Q: The target is protein-L-isoaspartate(D-aspartate) O-methyltransferase from Rhizoctonia solani.

Target sequence: MAWACSGKTNIELVNNMLNAGLFKSELVGEALRRVDRANYVRNKHEAYYDSPQSIGHAATISAPHMHAHATEYLLPLLTPGAKVLDVGSGSGYTCAIFHHLVNPTGTEGGKVVGIEHISELVDWSIENLKRDGLGAHIESGAIKMVCGDGRLGEP

Starting minibinder: MSKKIAIYIPVPSSALPKLAKKGKKEIEGRQVRVVLQGGNIYVSVSPEGIKKIEFPPEYAKGFEELDKIKLSDEEIEEILNIVRKFLASN

Here is the predicted structure of the unmutated complex.
């Protein structure tokens, strides 16, 4: 069932995914807990459903478990100080997760670049990141959200 | 000391084989990993190889419209160019 890991809070959602084996690494779980998914969705009442959600502009934020899987596979390279590219960055959710892995204390020199084709989504992602407390990292350039040329497949 | 680079790209699942093969060529000799996501299929590409995991189909919910898109060779090359530019800057 696609909603098997749904929770009432961000922490409950993450713990349910860990218990279901959708990720294994403590670093992945810690990054997911630090990013409040409610800041990256349109409908906050459904924020912690383990399902994809529309974010407008014919775009979708992936189900939480899909983000957990992607992060687990990238984890050997998501170390403090690393550089990360997120193509099709949408709401900014994945960029926030990657930021906490490459900048766990905020000073490690890691850099996250999110590229999105749709300018309105770029603007919205910046608002989302600021609501999630990451505004200083946008100002410093540790997180950079770019409106890219050409269309990529949107999730 | 090489910089570590991680790249994440959701794409239509039909694009996975070509992007994985071409992406591997782009990252040879670097500490780079690319994760391509096509619906419920993940492909991890590193200089050492290409690994694929397929999850149950229900995990692809929300990707139905993306999976209907078939990327042209030109669109695949655009994705590779974004990767090249990022690698050249880092």
């Amino acid at each position: 069932m696609a909603w098997a890991c749904s929770g009432k809070t961000n922490i409950e959602l993450v713990n349910n995914m860990l218990n279901a084996g959708l990720f294994k690494s403590e670093l992945v779980g810690e990054a997911l807990r630090r990013v409040d998914r409610a800041n990256y969705v349109r409908n906050k009442h459904e924020a912690y459903y383990d399902s994809p959600q529309s974010i407008g502009h014919a775009a979708t934020i992936s189900a939480p478990h899909m983000h957990a899987h992607a992060t687990e596979y990238l984890l050997p390279l998501l170390t403090p100080g690393a550089k990360v590219l997120d193509v099709g960055s949408g709401s900014g959710y994945t960029c926030a997760i990657f930021h906490h892995l490459v900048n766990p204390t905020g000073t490690e020199g890691g850099k996250v670049v999110g590229i999105e084709h749709i300018s309105e989504l770029v603007d919205w992602s910046i608002e989302n990141l600021k609501r999630d407390g990451l505004g200083a990292h946008i100002e410093s350039g540790a997180i950079k959200m770019v409106c890219g040329d050409g269309r990529l497949g949107e999730p | 000391m090489s910089k570590k680079i991680a790249i994440y790209i959701p794409v239509p699942s039909s694009a996975l084989p070509k992007l994985a093969k071409k992406g591997k060529k782009e990252i040879e000799g670097r500490q780079v990993r690319v994760v391509l996501q096509g619906g419920n299929i993940y492909v991890s590409v590193s200089p050492e190889g290409i690994k694929k995991i397929e999850f149950p189909p229900e995990y692809a919910k929300g990707f139905e419209e993306l999976d209907k898109i078939k990327l042209s060779d030109e669109e695949i090359e655009e994705i590779l160019n974004i990767v090249r530019k990022f690698l050249a800057s880092n």

A: The complexes are computer models, so every binding outcome is a prediction rather than a measurement.

Q: What does I7L/R33Q/F63V/N90L do to the binder?

A: The predicted effect is strongly negative. The original side chains rest against target L85, L77, S62/M66 and K83, respectively. The candidate cannot be placed reliably on the target, so no single substitution can be blamed, and the starting design remains the current lead.

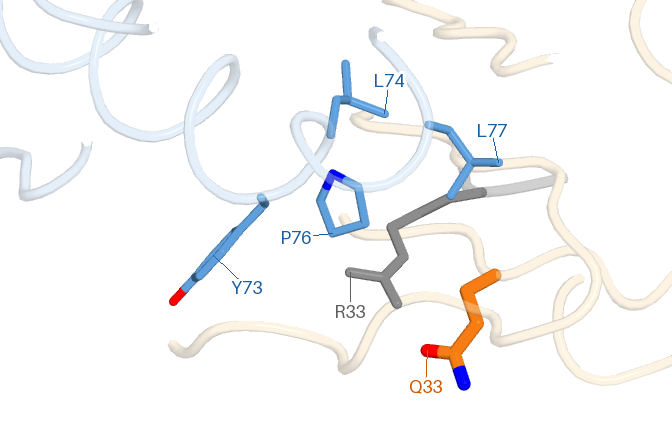
R33Q overlaid on the earlier pose near target Y73 and L77, with old side chains gray, new ones orange and target residues blue. Only one of the repeated predictions is pictured each time, with dashes for its possible hydrogen bonds; the text goes by what most predictions agree on, which may be fewer bonds.

Q: How about R33M/V34I?

A: This is predicted to improve binding and becomes the current lead. Binder M33 lies against target L77 as arginine did, and position 34 makes no lasting contact either way. Binder K4 gains a hydrogen bond to the backbone of target P76. Methionine may suit the nonpolar leucine, but these contacts explain little.

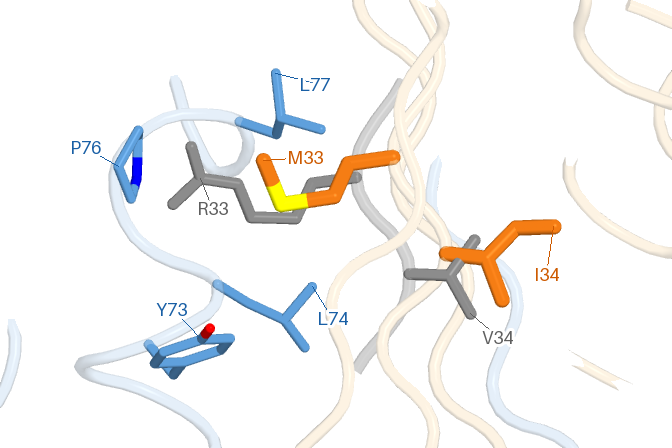
R33M/V34I with target Y73, L74, P76 and L77.

Q: What happens with Y42L/S44V/G62P?

A: The candidate is more likely to bind, by the model, and takes over as the current lead. On the binder's third strand, L42 keeps tyrosine's contacts with target H69, A70 and Y73 and adds M66. Binder V44 trades serine's hydrogen bond to Y73 for packing, while P62 only grazes target P52. Binder K4 exchanges its P76 bond for contact with T79, and binder Q37 bonds to target S62. Aliphatic side chains plausibly fit this helical face well.

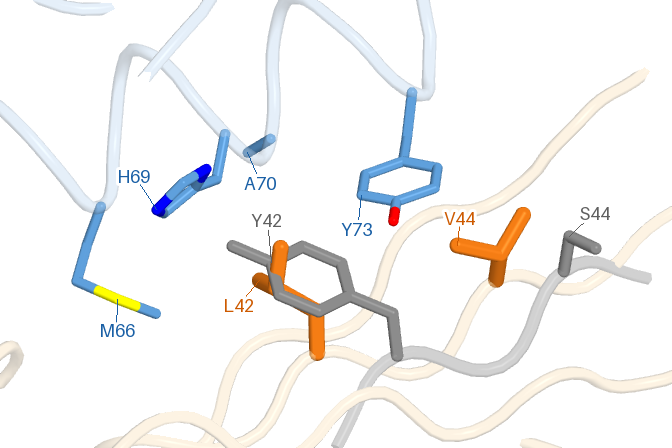
Y42L/S44V with target M66, H69, A70 and Y73.

Q: And Y8Q/Y59F?

A: The pair is predicted to impair binding and is dropped. On the binder's first strand, Q8 keeps the backbone pairing with target L85 and V87 and bonds to D86, but loses tyrosine's packing against A70, T94 and F98. Binder F59 stays on target H65 without the earlier hydrogen bond, and the pose shifts. The new polar contact may be poor compensation for the ring.

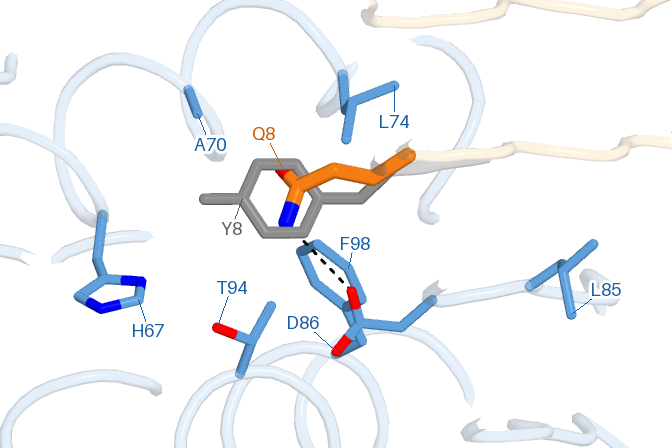
Y8Q with target A70, D86, T94 and F98.

Q: Where does K4I/A60F/I82N land?

A: It is much less likely to bind, by the model, so the current lead stands. Binder I4 holds target L77 but loses T79, and F60 gives up alanine's faint contact with H65 and M66. In the binder's last helix, isoleucine 82 meets target V87, I115 and L152, whereas asparagine reaches only I115. A polar amide probably suits that hydrophobic patch badly.

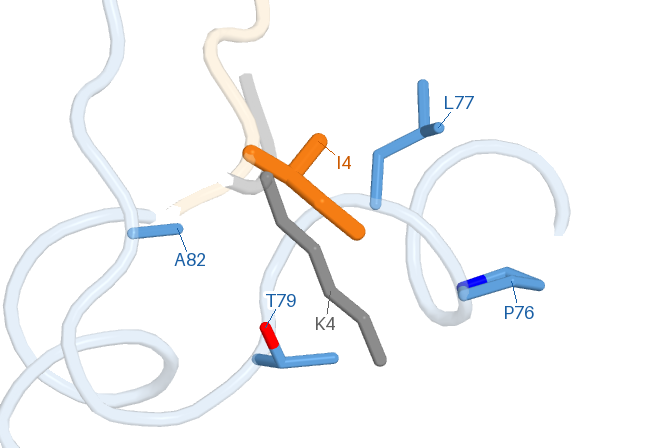
K4I with target L77 and T79.

Q: What about K4T/I9F/V32Y?

A: The predicted effect is negative and large, and none is kept. Binder T4 loses target T79, F9 stays on V87, and Y32 loses valine's light touch on L77. The pose moves, pulling binder Y8 away from target A70, T94 and F98. Added bulk may dislodge the strand, though the cause is uncertain.

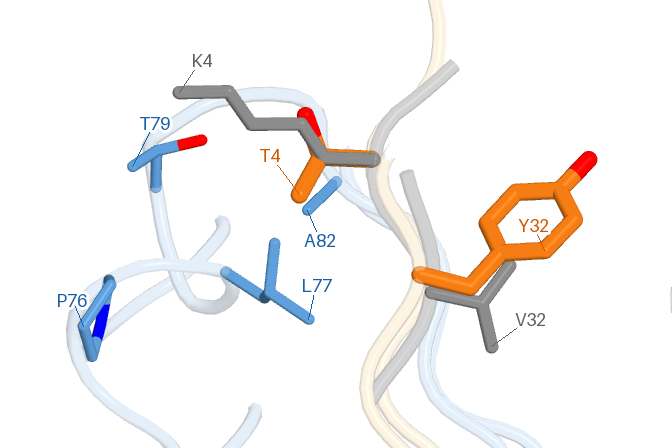
K4T/V32Y with target P76, L77 and T79.

Q: How does Q37K/K51E fare?

A: It is predicted to impair binding severely and is discarded. Binder K37 still meets target M66 but lacks glutamine's hydrogen bond to S62, and E51 loses lysine's marginal contact with Y73. Binder K4, V35 and I82 also shed contacts. Both substitutions alter charge, which may matter, but the contacts alone hardly explain so large a drop.

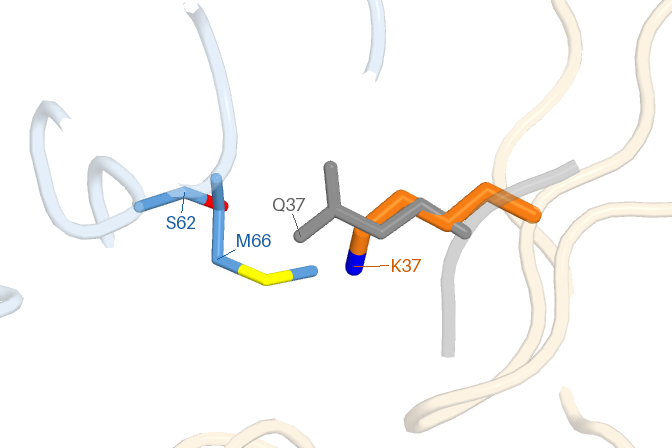
Q37K with target S62 and M66.

Q: What follows from I5L/I7Y/Y8F?

A: The model makes this candidate far less likely to bind, leaving the current lead in place. Binder L5 settles against target K83, which isoleucine only brushed, and Y7 stays on L85. Binder F8 retains the backbone pairing and target F98 but loses A70 and T94. Either the missing hydroxyl or the altered neighbors could disturb how the strand sits.

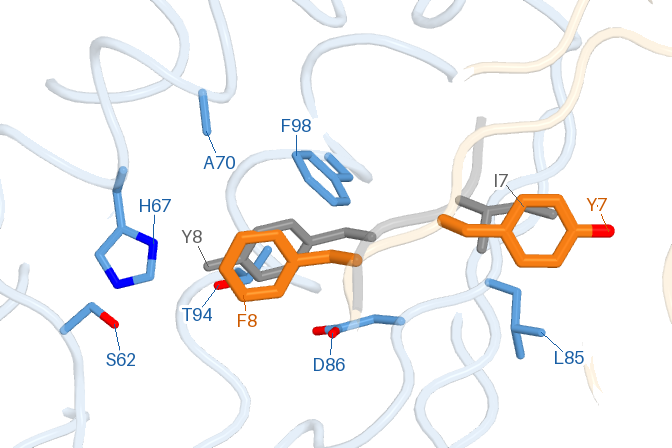
Y8F/I7Y with target A70, L85, T94 and F98.

Q: And K4L/A6L/F63L?

A: The predicted effect is negative, so these are set aside. Binder L6 adds target L77 and V84 to alanine's contact with L78, but L4 loses T79. Binder L63 merely grazes target S62, where phenylalanine spanned P52, Q53, S54 and T60. Binder Y8 and V35 both leave target A70, so the extra packing at 6 may come at a cost nearby.

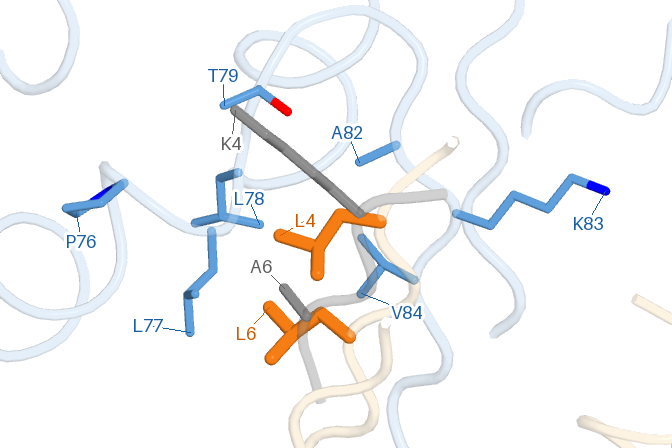
A6L/K4L with target L77, L78, T79 and V84.

Q: What does P10I/Q31N/M33R/F63Y bring?

A: It is predicted to improve binding and is carried forward as the current lead. The restored binder R33 keeps methionine's packing on target L74 and L77 and hydrogen-bonds to the backbone of Y73. Binder Y63 leaves phenylalanine's partners to pack against and bond with target S62, while binder Q37 loses its bond there. Positions 10 and 31 remain peripheral. Combining packing with hydrogen bonding may help, though no substitution is isolated.

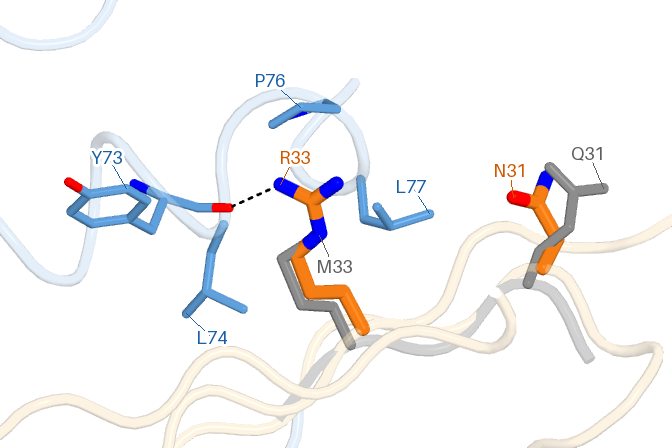
M33R/Q31N with target Y73, L74 and L77.

Q: What about I9L/L42I?

A: The predicted effect is sharply negative, and the current lead is unchanged. Binder I9 normally rests on target V87, and L42 on M66, H69, A70 and Y73, but this candidate has no trustworthy pose. Both substitutions only move a side-chain branch, suggesting that shape matters at one or both sites.

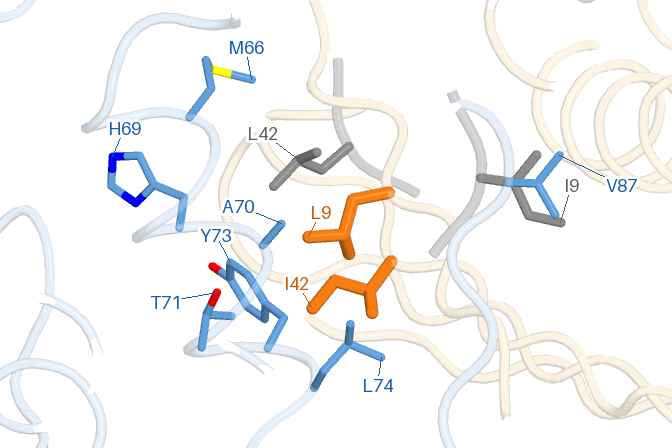
L42I/I9L overlaid on the earlier pose, with target M66, A70, Y73 and V87.

Q: How does K4H/Q37H compare?

A: Predicted binding is about the same, so the pair is not adopted. Binder H4 preserves lysine's contacts with target L77, T79 and K83 and adds a hydrogen bond to T79. Binder H37 meets target M66 as glutamine did. Histidine appears to be a workable substitute at both sites.

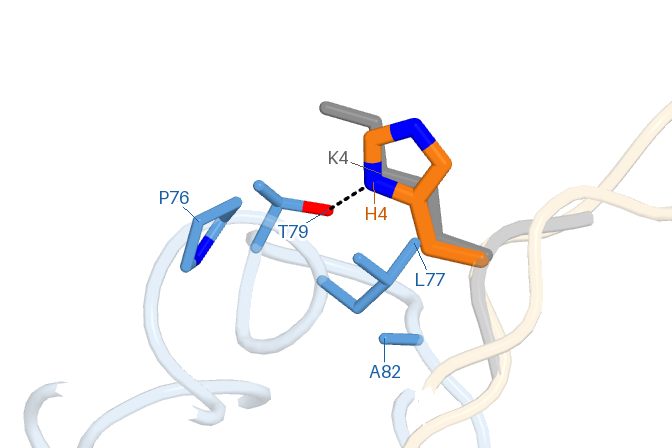
K4H with target L77 and T79.

Q: And R33N/V35I/L42M/I53L?

A: By the model it is less likely to bind, and the current lead stays. The shorter binder N33 keeps target L77 but loses L74 and the Y73 backbone bond. Binder I35 trades target A70 and Y73 for L77, M42 retains only A70 of leucine's partners, and L53 stays on Y73. Thinner coverage of the target helix is a likely reason.

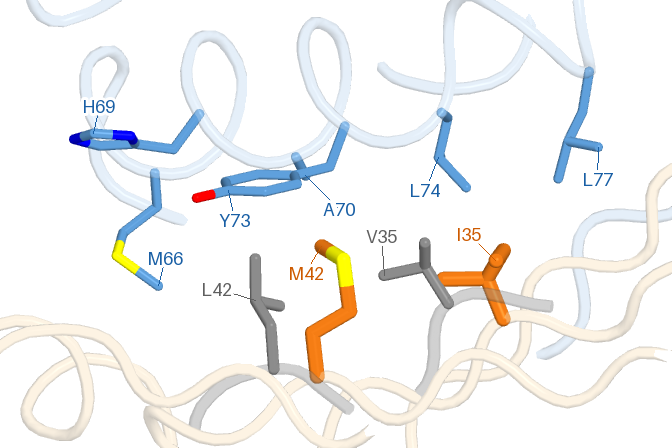
L42M/V35I with target M66, H69, A70 and Y73.

Q: What comes of Y8V/F86I?

A: These are predicted to impair binding greatly and are not kept. The binder adopts a different pose, with V8 pairing with target K83 and L85 instead of L85 and V87, and leaving tyrosine's pocket for L77 and V84. Binder I86 keeps target K83 but loses V84, L85 and V113. The rings may help hold the strands in register.

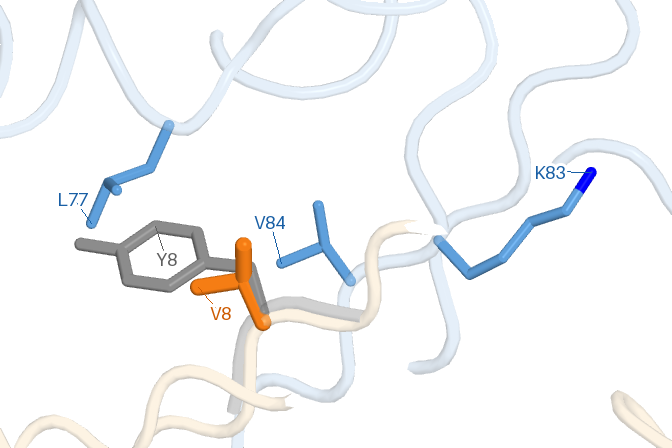
Y8V with target L77, K83 and V84, the old binder overlaid on the new pose.

Q: How about I10A/R33I/Q37V/I82M?

A: The predicted effect is neutral, and the current lead is retained. Binder A10 gains a backbone hydrogen bond with target V87, and M82 moves from L85 to V87, I115 and L152. Binder I33 keeps arginine's packing without its Y73 bond, and V37 stays on M66. Gains and losses may cancel.

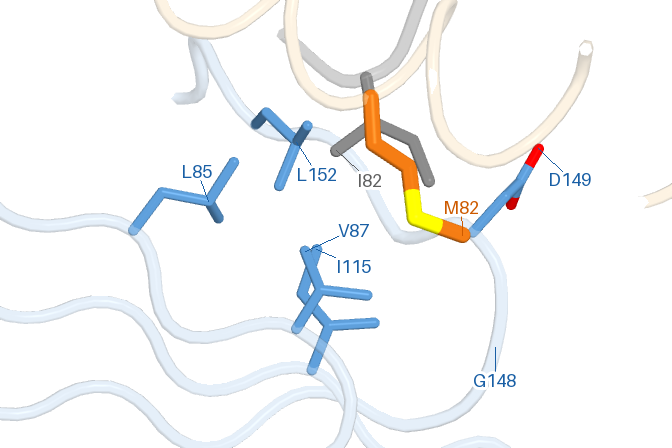
I82M with target L85, V87, I115 and L152.

Q: What does E58D/Y59G/E78R do?

A: Predicted binding barely changes, so it does not replace the current lead. Binder position 58 switches from target M1 to W3, G59 loses tyrosine's contacts with M1, H65 and M66, and R78 newly skims G150 and L152. Binder Y8 gains a hydrogen bond to target H67, and Q37 replaces Y63 in bonding to S62. The ring at 59 seems dispensable in this combination.

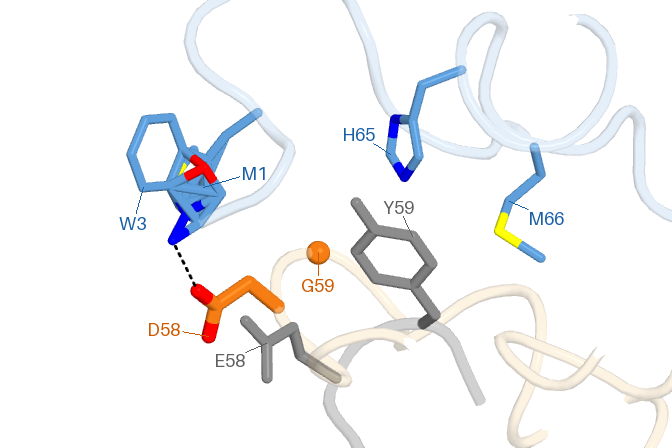
E58D/Y59G with target M1, W3, H65 and M66.

Q: Which design is best overall?

A: The P10I/Q31N/M33R/F63Y candidate, which also carries V34I, Y42L, S44V and G62P. It has a confidently modelled interface and is predicted to bind far better than the start.

Final sequence: MSKKIAIYIIVPSSALPKLAKKGKKEIEGRNVRIVLQGGNILVVVSPEGIKKIEFPPEYAKPYEELDKIKLSDEEIEEILNIVRKFLASN

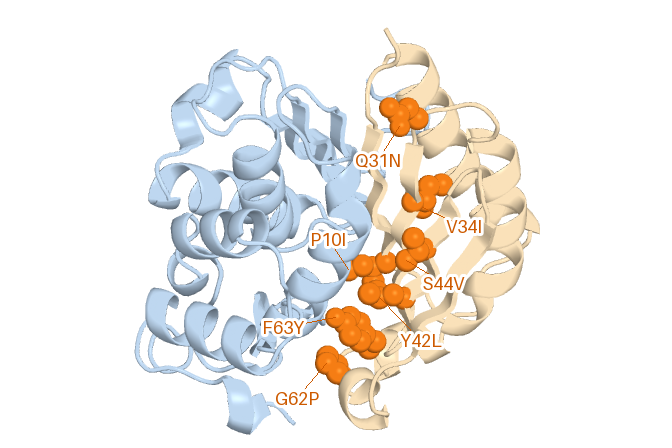
The final complex, with the target pale blue, the binder pale orange and side chains differing from the start as orange spheres.

Q: What does this target want from a binder?

A: The predictions favor a strand that pairs with target K83, L85 and V87 through binder positions 4, 6 and 8. Tyrosine at 8 fills the site lined by target A70, L74, T94 and F98, and every candidate replacing it fares worse, though always alongside other substitutions.

Against the target helix from M66 to L74, they favor binder V35, L42, V44 and I53, compact aliphatic side chains whose shape seems important. Binder 33 suits arginine or a hydrophobic residue reaching target L74 and L77, and 63 suits an aromatic ring, with tyrosine able to bond to target S62. On the other side of the paired strand, they favor a hydrophobic residue at binder 82 and phenylalanine at 86.

Lysine or histidine at binder 4 keeps contact with target T79. The predictions argue against shifting the first strand, reshaping binder I9 and L42 together, putting a polar group at 82, or combining the charge changes at 37 and 51.